# A helical minibinder against a Nudix hydrolase domain

The surface covered by the binder is a stretch of exposed strand, a neighbouring loop and part of a helix on a Nudix hydrolase domain-containing protein from Eubacteriales. It mixes acidic side chains, hydrophobic patches and accessible backbone. The 93-residue minibinder meets it with its second and third helices.

Target sequence: MRSGFALAAKAVIVNGDKVLLLKRSENEMKTSLLYKNEAWDLPGGSIRFHENCTEGLLREITEETSVKVKIVKPLGIFDVIKNQLHMTICTYLCIYKGGEVLLSDEHDAYFWLSIDDAEEMSVPRWILKDMKRAISEL

Starting binder sequence: SDEDDEEDKKEINKVLKKVEKELKKTKNARDKAVLKQLKFVLKALKKGANKSVYKIMLDQLKEFLHIKISKDVRKLLKIVIKMLEKKIDDLSN

All structures here are modelled, and every effect on binding is computed rather than measured. Each variant is compared with the baseline, the best design up to that point.

## 1. Positions 52, 56 and 64

Swapping Ser52 to Asn, Ile56 to Val and Phe64 to Tyr is predicted to weaken binding greatly. Asn52 still hydrogen-bonds to target Glu120, Val56 still lies against Asp117 and Met121, and Tyr64 adds a hydrogen bond to Tyr110. The losses appear in helix 2, where binder Ala33 leaves target Leu102 and binder Lys36 releases the His107 backbone, suggesting a shifted fit.

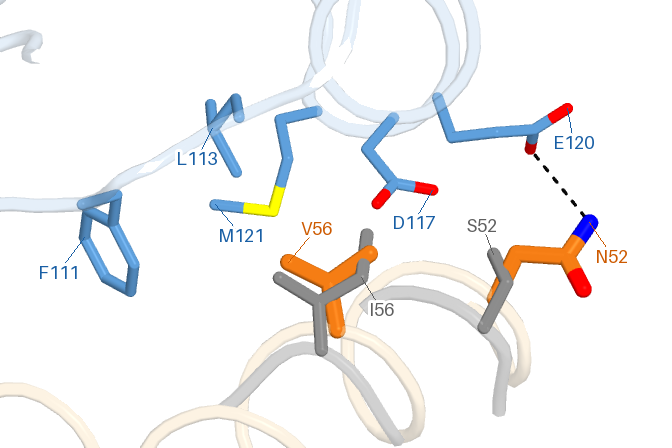
Ile56 to Val and Ser52 to Asn near Asp117, Glu120 and Met121, with old side chains gray, new ones orange and target residues blue. Only one of the repeated predictions is pictured each time, with dashes for its possible hydrogen bonds; some don't hold up in repeat predictions, and the text doesn't count them.

## 2. Positions 36, 40 and 43

Lys36 to Ala, Phe40 to Met and Lys43 to Arg, all in helix 2, are together predicted to be strongly deleterious. Lys36 forms a salt bridge with target Asp105 and hydrogen bonds to the backbone of Ser104 and His107, whereas alanine merely rests on Asp108. Met40 loses target Lys23, and Arg43, like the lysine, only grazes Glu26.

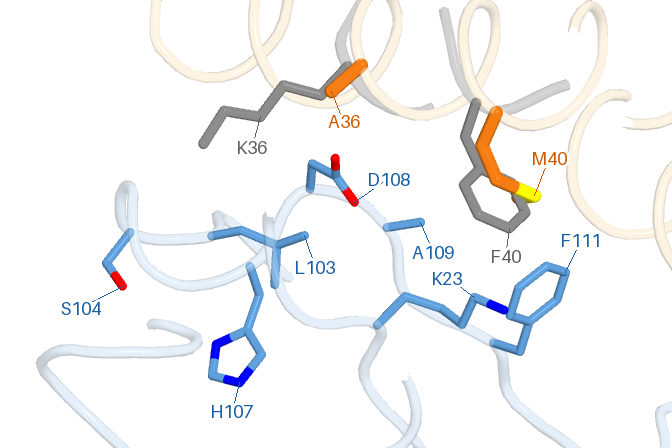
Phe40 to Met and Lys36 to Ala beside target Lys23, Ser104, His107 and Phe111.

## 3. Positions 37, 40 and 56

A variant with Gln37 to Ile, Phe40 to Asp and Ile56 to Trp is predicted to destabilize the complex severely. No reliable bound arrangement emerges, so explanations are tentative. Isoleucine cannot reproduce glutamine's side-chain hydrogen bond to the target Tyr110 backbone, aspartate brings charge toward Ala109 and Phe111, and tryptophan may crowd Met121.

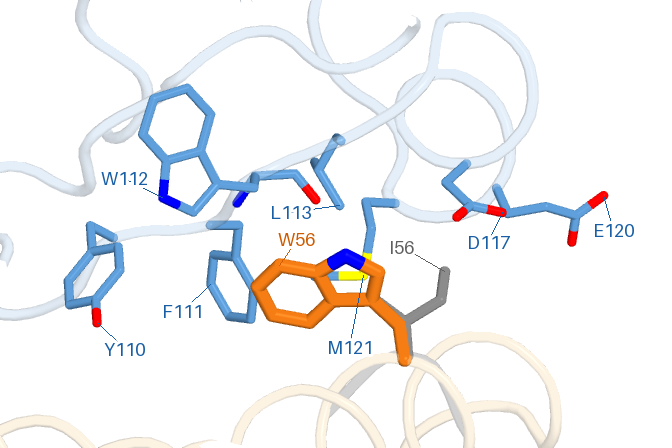
Ile56 to Trp, laid onto the baseline's pose, near target Asp117, Glu120 and Met121.

## 4. Position 87

Lys87 to Val is predicted to be neutral. Neither side chain at this helix 4 position makes lasting contact with the target, and the starting design remains the baseline.

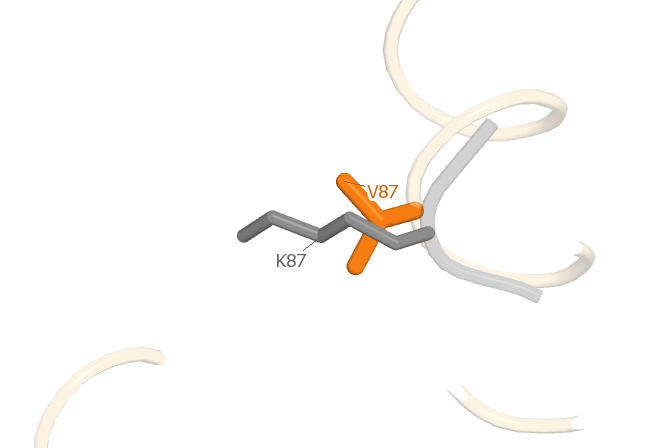
Lys87 to Val, with no target residue close enough to draw.

## 5. Positions 36, 60 and 64

Binding is predicted to diminish sharply with Lys36 to His, Gln60 to Asp and Phe64 to Met. The shorter His36 loses all of lysine's bonds to the target loop. Asp60 keeps Phe111 but gives up both packing and a backbone hydrogen bond at Tyr110, which Met64 still touches.

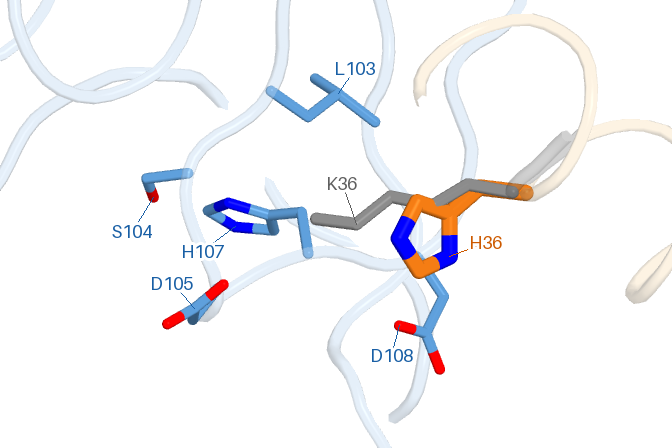
Lys36 to His beside target Ser104, Asp105, His107 and Asp108.

## 6. Position 33

Ala33 to Gly is predicted to strengthen binding, and becomes the baseline. The methyl group's contact with target Leu102 disappears, while binder Lys36 trades its Asp105 salt bridge for packing on Asp108, and Ser52 adds packing on Glu120. The helix may settle differently, although these contacts do not clearly explain the gain.

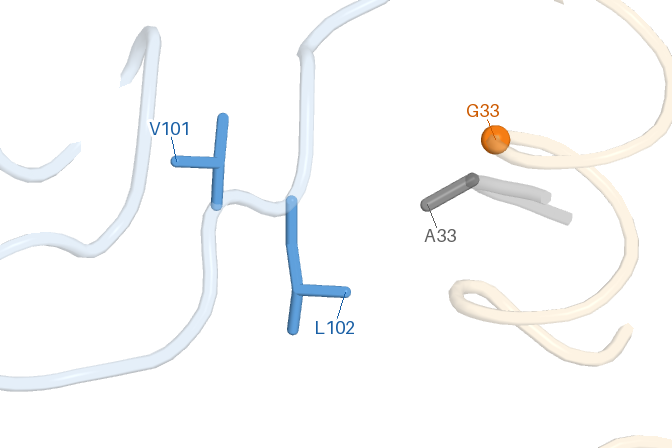
Ala33 to Gly near target Val101 and Leu102.

## 7. Positions 3, 40 and 60

Glu3 to Asn, Phe40 to Val and Gln60 to Ala are jointly predicted to be beneficial, and all are carried forward. Position 3 lies outside the interface. Val40 exchanges target Lys23 and Phe111 for Asp108 while keeping Ala109, and Ala60 retains only Phe111.

Binder Gln37 gains a backbone-to-backbone hydrogen bond with Asp108, Met57 reaches Met121, and Lys36 returns to Asp105 at the cost of its backbone bonds. Smaller side chains may let the helices approach more closely, but no single swap can be credited.

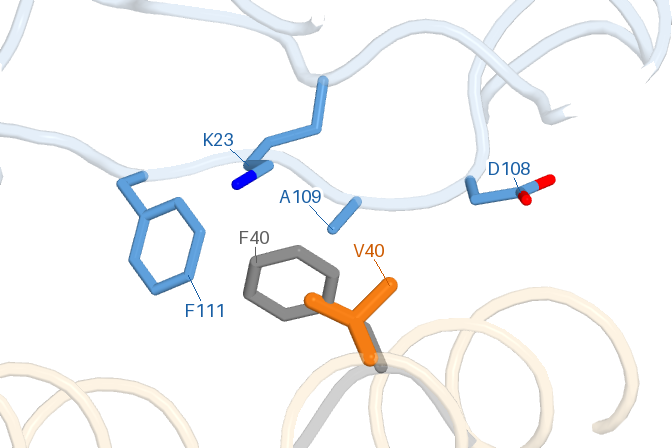
Phe40 to Val beside target Lys23, Asp108, Ala109 and Phe111.

## 8. Position 30

Arg30 to Leu is predicted to weaken binding greatly. Arginine lies along target Glu100 and forms a salt bridge with it, while leucine packs on Leu102 instead. Binder Lys36 also moves from Asp105 to the His107 backbone. As the only swap, it suggests that hydrophobic contact cannot replace the charge pair here.

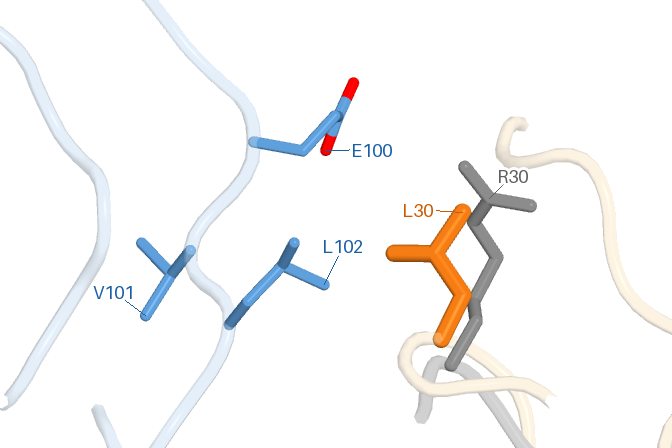
Arg30 to Leu near target Glu100 and Leu102.

## 9. Position 29

With Ala29 to Pro, predicted binding is essentially unchanged. Alanine has no persistent contact in this baseline, and proline only brushes target Leu102. Proline is often tolerated near the start of a helix, as here, but the swap is not retained.

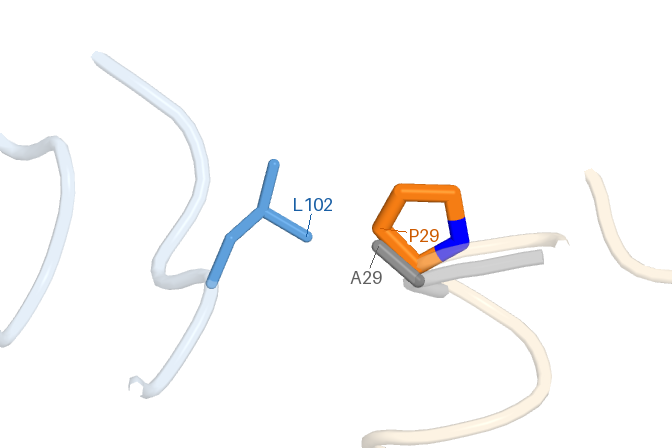
Ala29 to Pro beside target Leu102.

## 10. Positions 30, 57 and 64

Combining Arg30 to Phe, Met57 to Asn and Phe64 to Tyr is predicted to be highly deleterious. The model finds no dependable pose. Plausibly, phenylalanine forfeits the pairing with target Glu100, and the short, polar asparagine is a poor substitute for methionine against Phe111 and Met121.

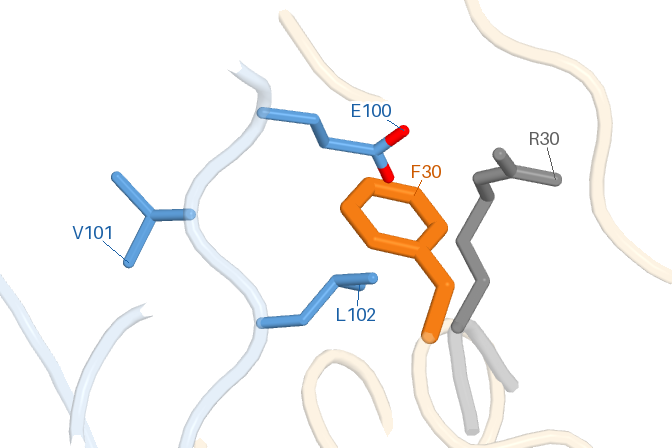
Arg30 to Phe, placed on the baseline's pose, near target Glu100 and Leu102.

## 11. Positions 36, 37 and 43

Lys36 to Gln, Gln37 to Phe and Lys43 to His are predicted to destabilize the complex severely. The bound arrangement is again uncertain. The swaps remove the lysines that pair with target Asp105 and Glu26, along with the amide that bonds to the Tyr110 backbone, probably leaving helix 2 poorly anchored.

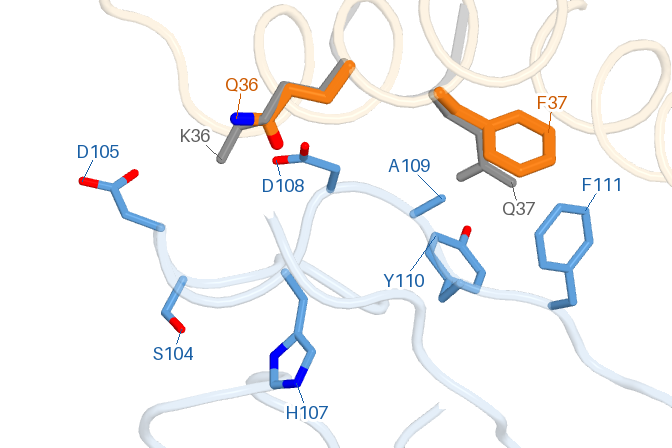
Gln37 to Phe and Lys36 to Gln, overlaid on the baseline's pose, near target Asp105, Asp108 and Tyr110.

## 12. Positions 33, 39 and 87

Gly33 to Thr, Lys39 to Ile and Lys87 to Val are predicted to boost binding, and together enter the baseline. Where glycine only skims target Asp108, threonine hydrogen-bonds to the Leu103 backbone and packs against Leu103 and Tyr110, suiting its mix of hydroxyl and methyl groups. Binder Arg30 adds Leu102, and Lys36 leaves Asp105 to regain the Ser104 and His107 backbone.

Positions 39 and 87 stay clear of the target, so Thr33 is the likeliest contributor, though it is not tested alone.

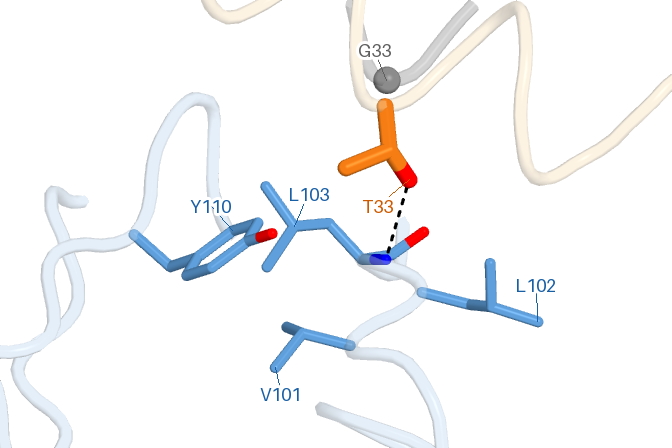
Gly33 to Thr beside target Leu102, Leu103 and Tyr110.

## 13. Positions 30, 52 and 53

Arg30 to Tyr, Ser52 to Gly and Val53 to Ala are predicted to diminish binding markedly. Tyrosine still covers target Glu100 and Leu102 but forms no salt bridge. In helix 3, Gly52 loses the hydrogen bond to Glu120, Ala53 scarcely reaches Met121, and Met57 slips off Phe111.

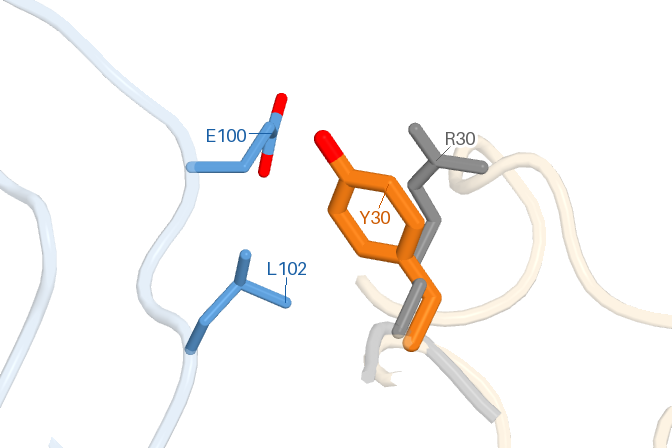
Arg30 to Tyr against target Glu100 and Leu102.

## 14. Positions 36, 40 and 43

A large weakening of binding is predicted for Lys36 to Ala, Val40 to Thr and Lys43 to Ser. Ala36 touches target Asp108 but cannot bond to the loop backbone, Thr40 keeps only Ala109, and Ser43 loses the Glu26 salt bridge. Removing two positive charges probably suits this acidic surface poorly.

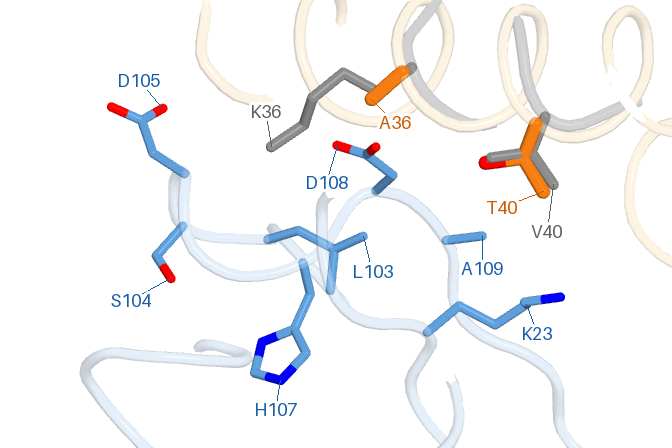
Lys36 to Ala and Val40 to Thr near target Ser104, His107, Asp108 and Ala109.

## 15. Positions 29, 30 and 53

The set Ala29 to Leu, Arg30 to Ile and Val53 to Glu is predicted to be strongly deleterious. Leu29 and Ile30 both meet target Leu102, but the Glu100 salt bridge is gone. Glu53 still touches Met121 while bringing negative charge near an acidic helix. Binder Ser52 loses its Glu120 hydrogen bond, and Met57 loses both hydrophobic partners.

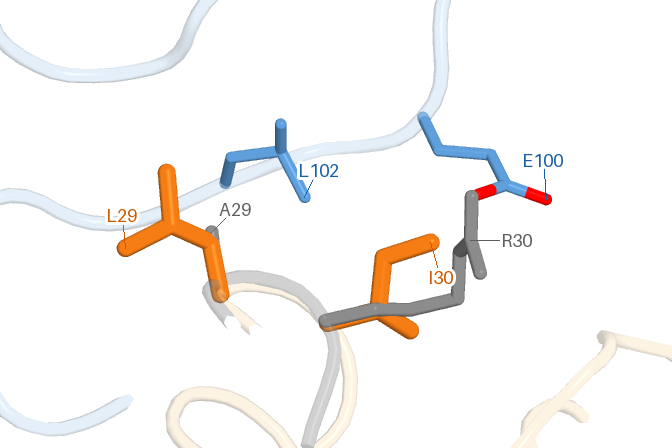
Arg30 to Ile and Ala29 to Leu near target Glu100 and Leu102.

## 16. Positions 30, 36 and 53

Arg30 to Tyr, Lys36 to His and Val53 to Leu are predicted to destabilize the complex substantially. Tyr30 keeps only target Leu102, and His36 bonds to Asp108 instead of the loop backbone. Leu53 preserves contact with Met121, yet nearby Ser52 loses its hydrogen bond to Glu120 and Met57 leaves Phe111.

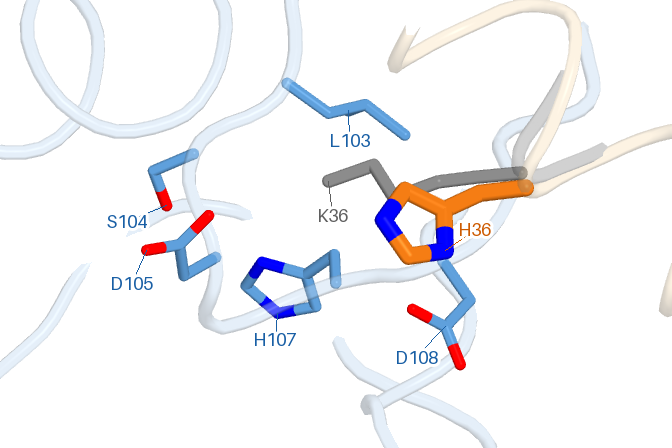
Lys36 to His near target Ser104, His107 and Asp108.

## 17. Positions 29, 36 and 43

Ala29 to Thr, Lys36 to Arg and Lys43 to Tyr are predicted to weaken binding. Arg36 forms a salt bridge with target Asp105 but lacks lysine's backbone bonds. Thr29 only brushes Leu102 and Leu103, and Tyr43 loses Glu26. The retained charge at 36 may explain why the decline is milder than with other replacements there.

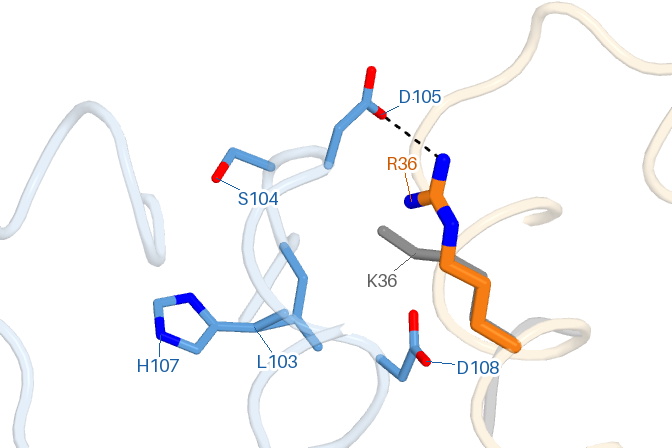
Lys36 to Arg beside target Ser104, Asp105, His107 and Asp108.

## 18. Positions 40, 47 and 89

Val40 to Phe, Lys47 to Glu and Asp89 to Glu are predicted to be neutral, leaving the baseline in place. Phenylalanine recovers target Lys23 and Phe111 in exchange for Asp108, while binder Gln37 loses its Asp108 backbone bond and Met57 leaves Met121. These changes may cancel out. Positions 47 and 89 make no lasting contact.

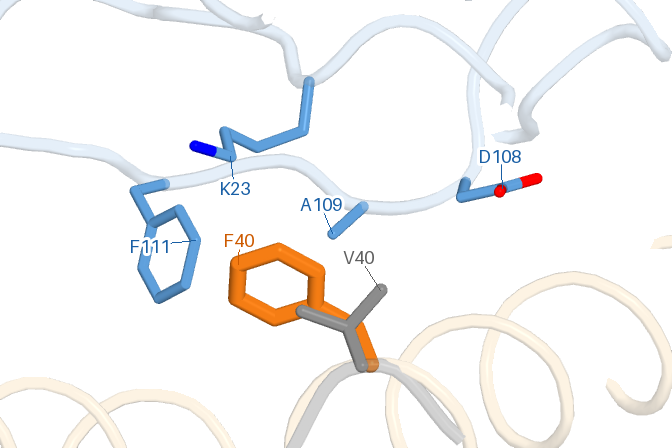
Val40 to Phe beside target Lys23, Asp108, Ala109 and Phe111.

## The resulting design and what the target favors

The best design is variant 12, predicted to bind far more strongly than the start, with a confidently modelled interface. It carries Asn3, Thr33, Ile39, Val40, Ala60 and Val87.

Final binder sequence: SDNDDEEDKKEINKVLKKVEKELKKTKNARDKTVLKQLIVVLKALKKGANKSVYKIMLDALKEFLHIKISKDVRKLLKIVIKMLEKVIDDLSN

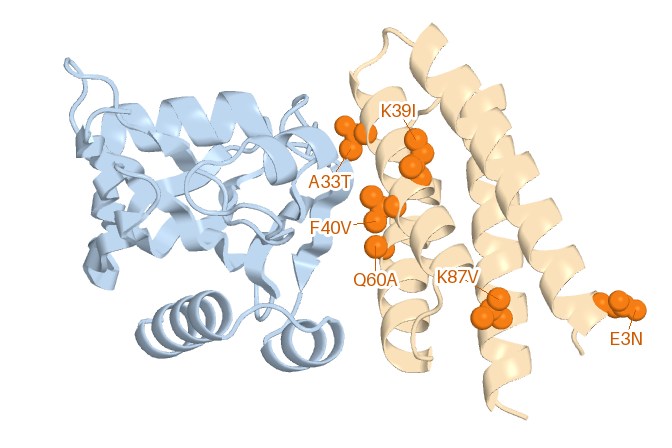
The whole final complex, with the target pale blue, the binder pale orange and side chains that differ from the start as orange spheres.

Along binder helix 2, the predictions favor positive charges and hydrogen-bonding groups. Arg30, pairing with target Glu100, has the most direct support. Lys36 reaches the Ser104 and His107 backbone, Gln37 bonds to the strand at Asp108 and Tyr110, and Lys43 pairs with Glu26, although these three are only ever replaced in combination. Position 33 does well with glycine, and the best design has threonine there, bonded to the Leu103 backbone. Position 40 accepts valine or phenylalanine over Ala109.

Along helix 3, the favored pattern is Ser52 bonded to target Glu120, followed by nonpolar Val53, Ile56, Met57, Ala60 and Phe64 covering Met121, Phe111 and Tyr110. The predictions argue against trading the basic anchors for uncharged or hydrophobic residues and, less directly, against placing acidic side chains on this hydrophobic patch.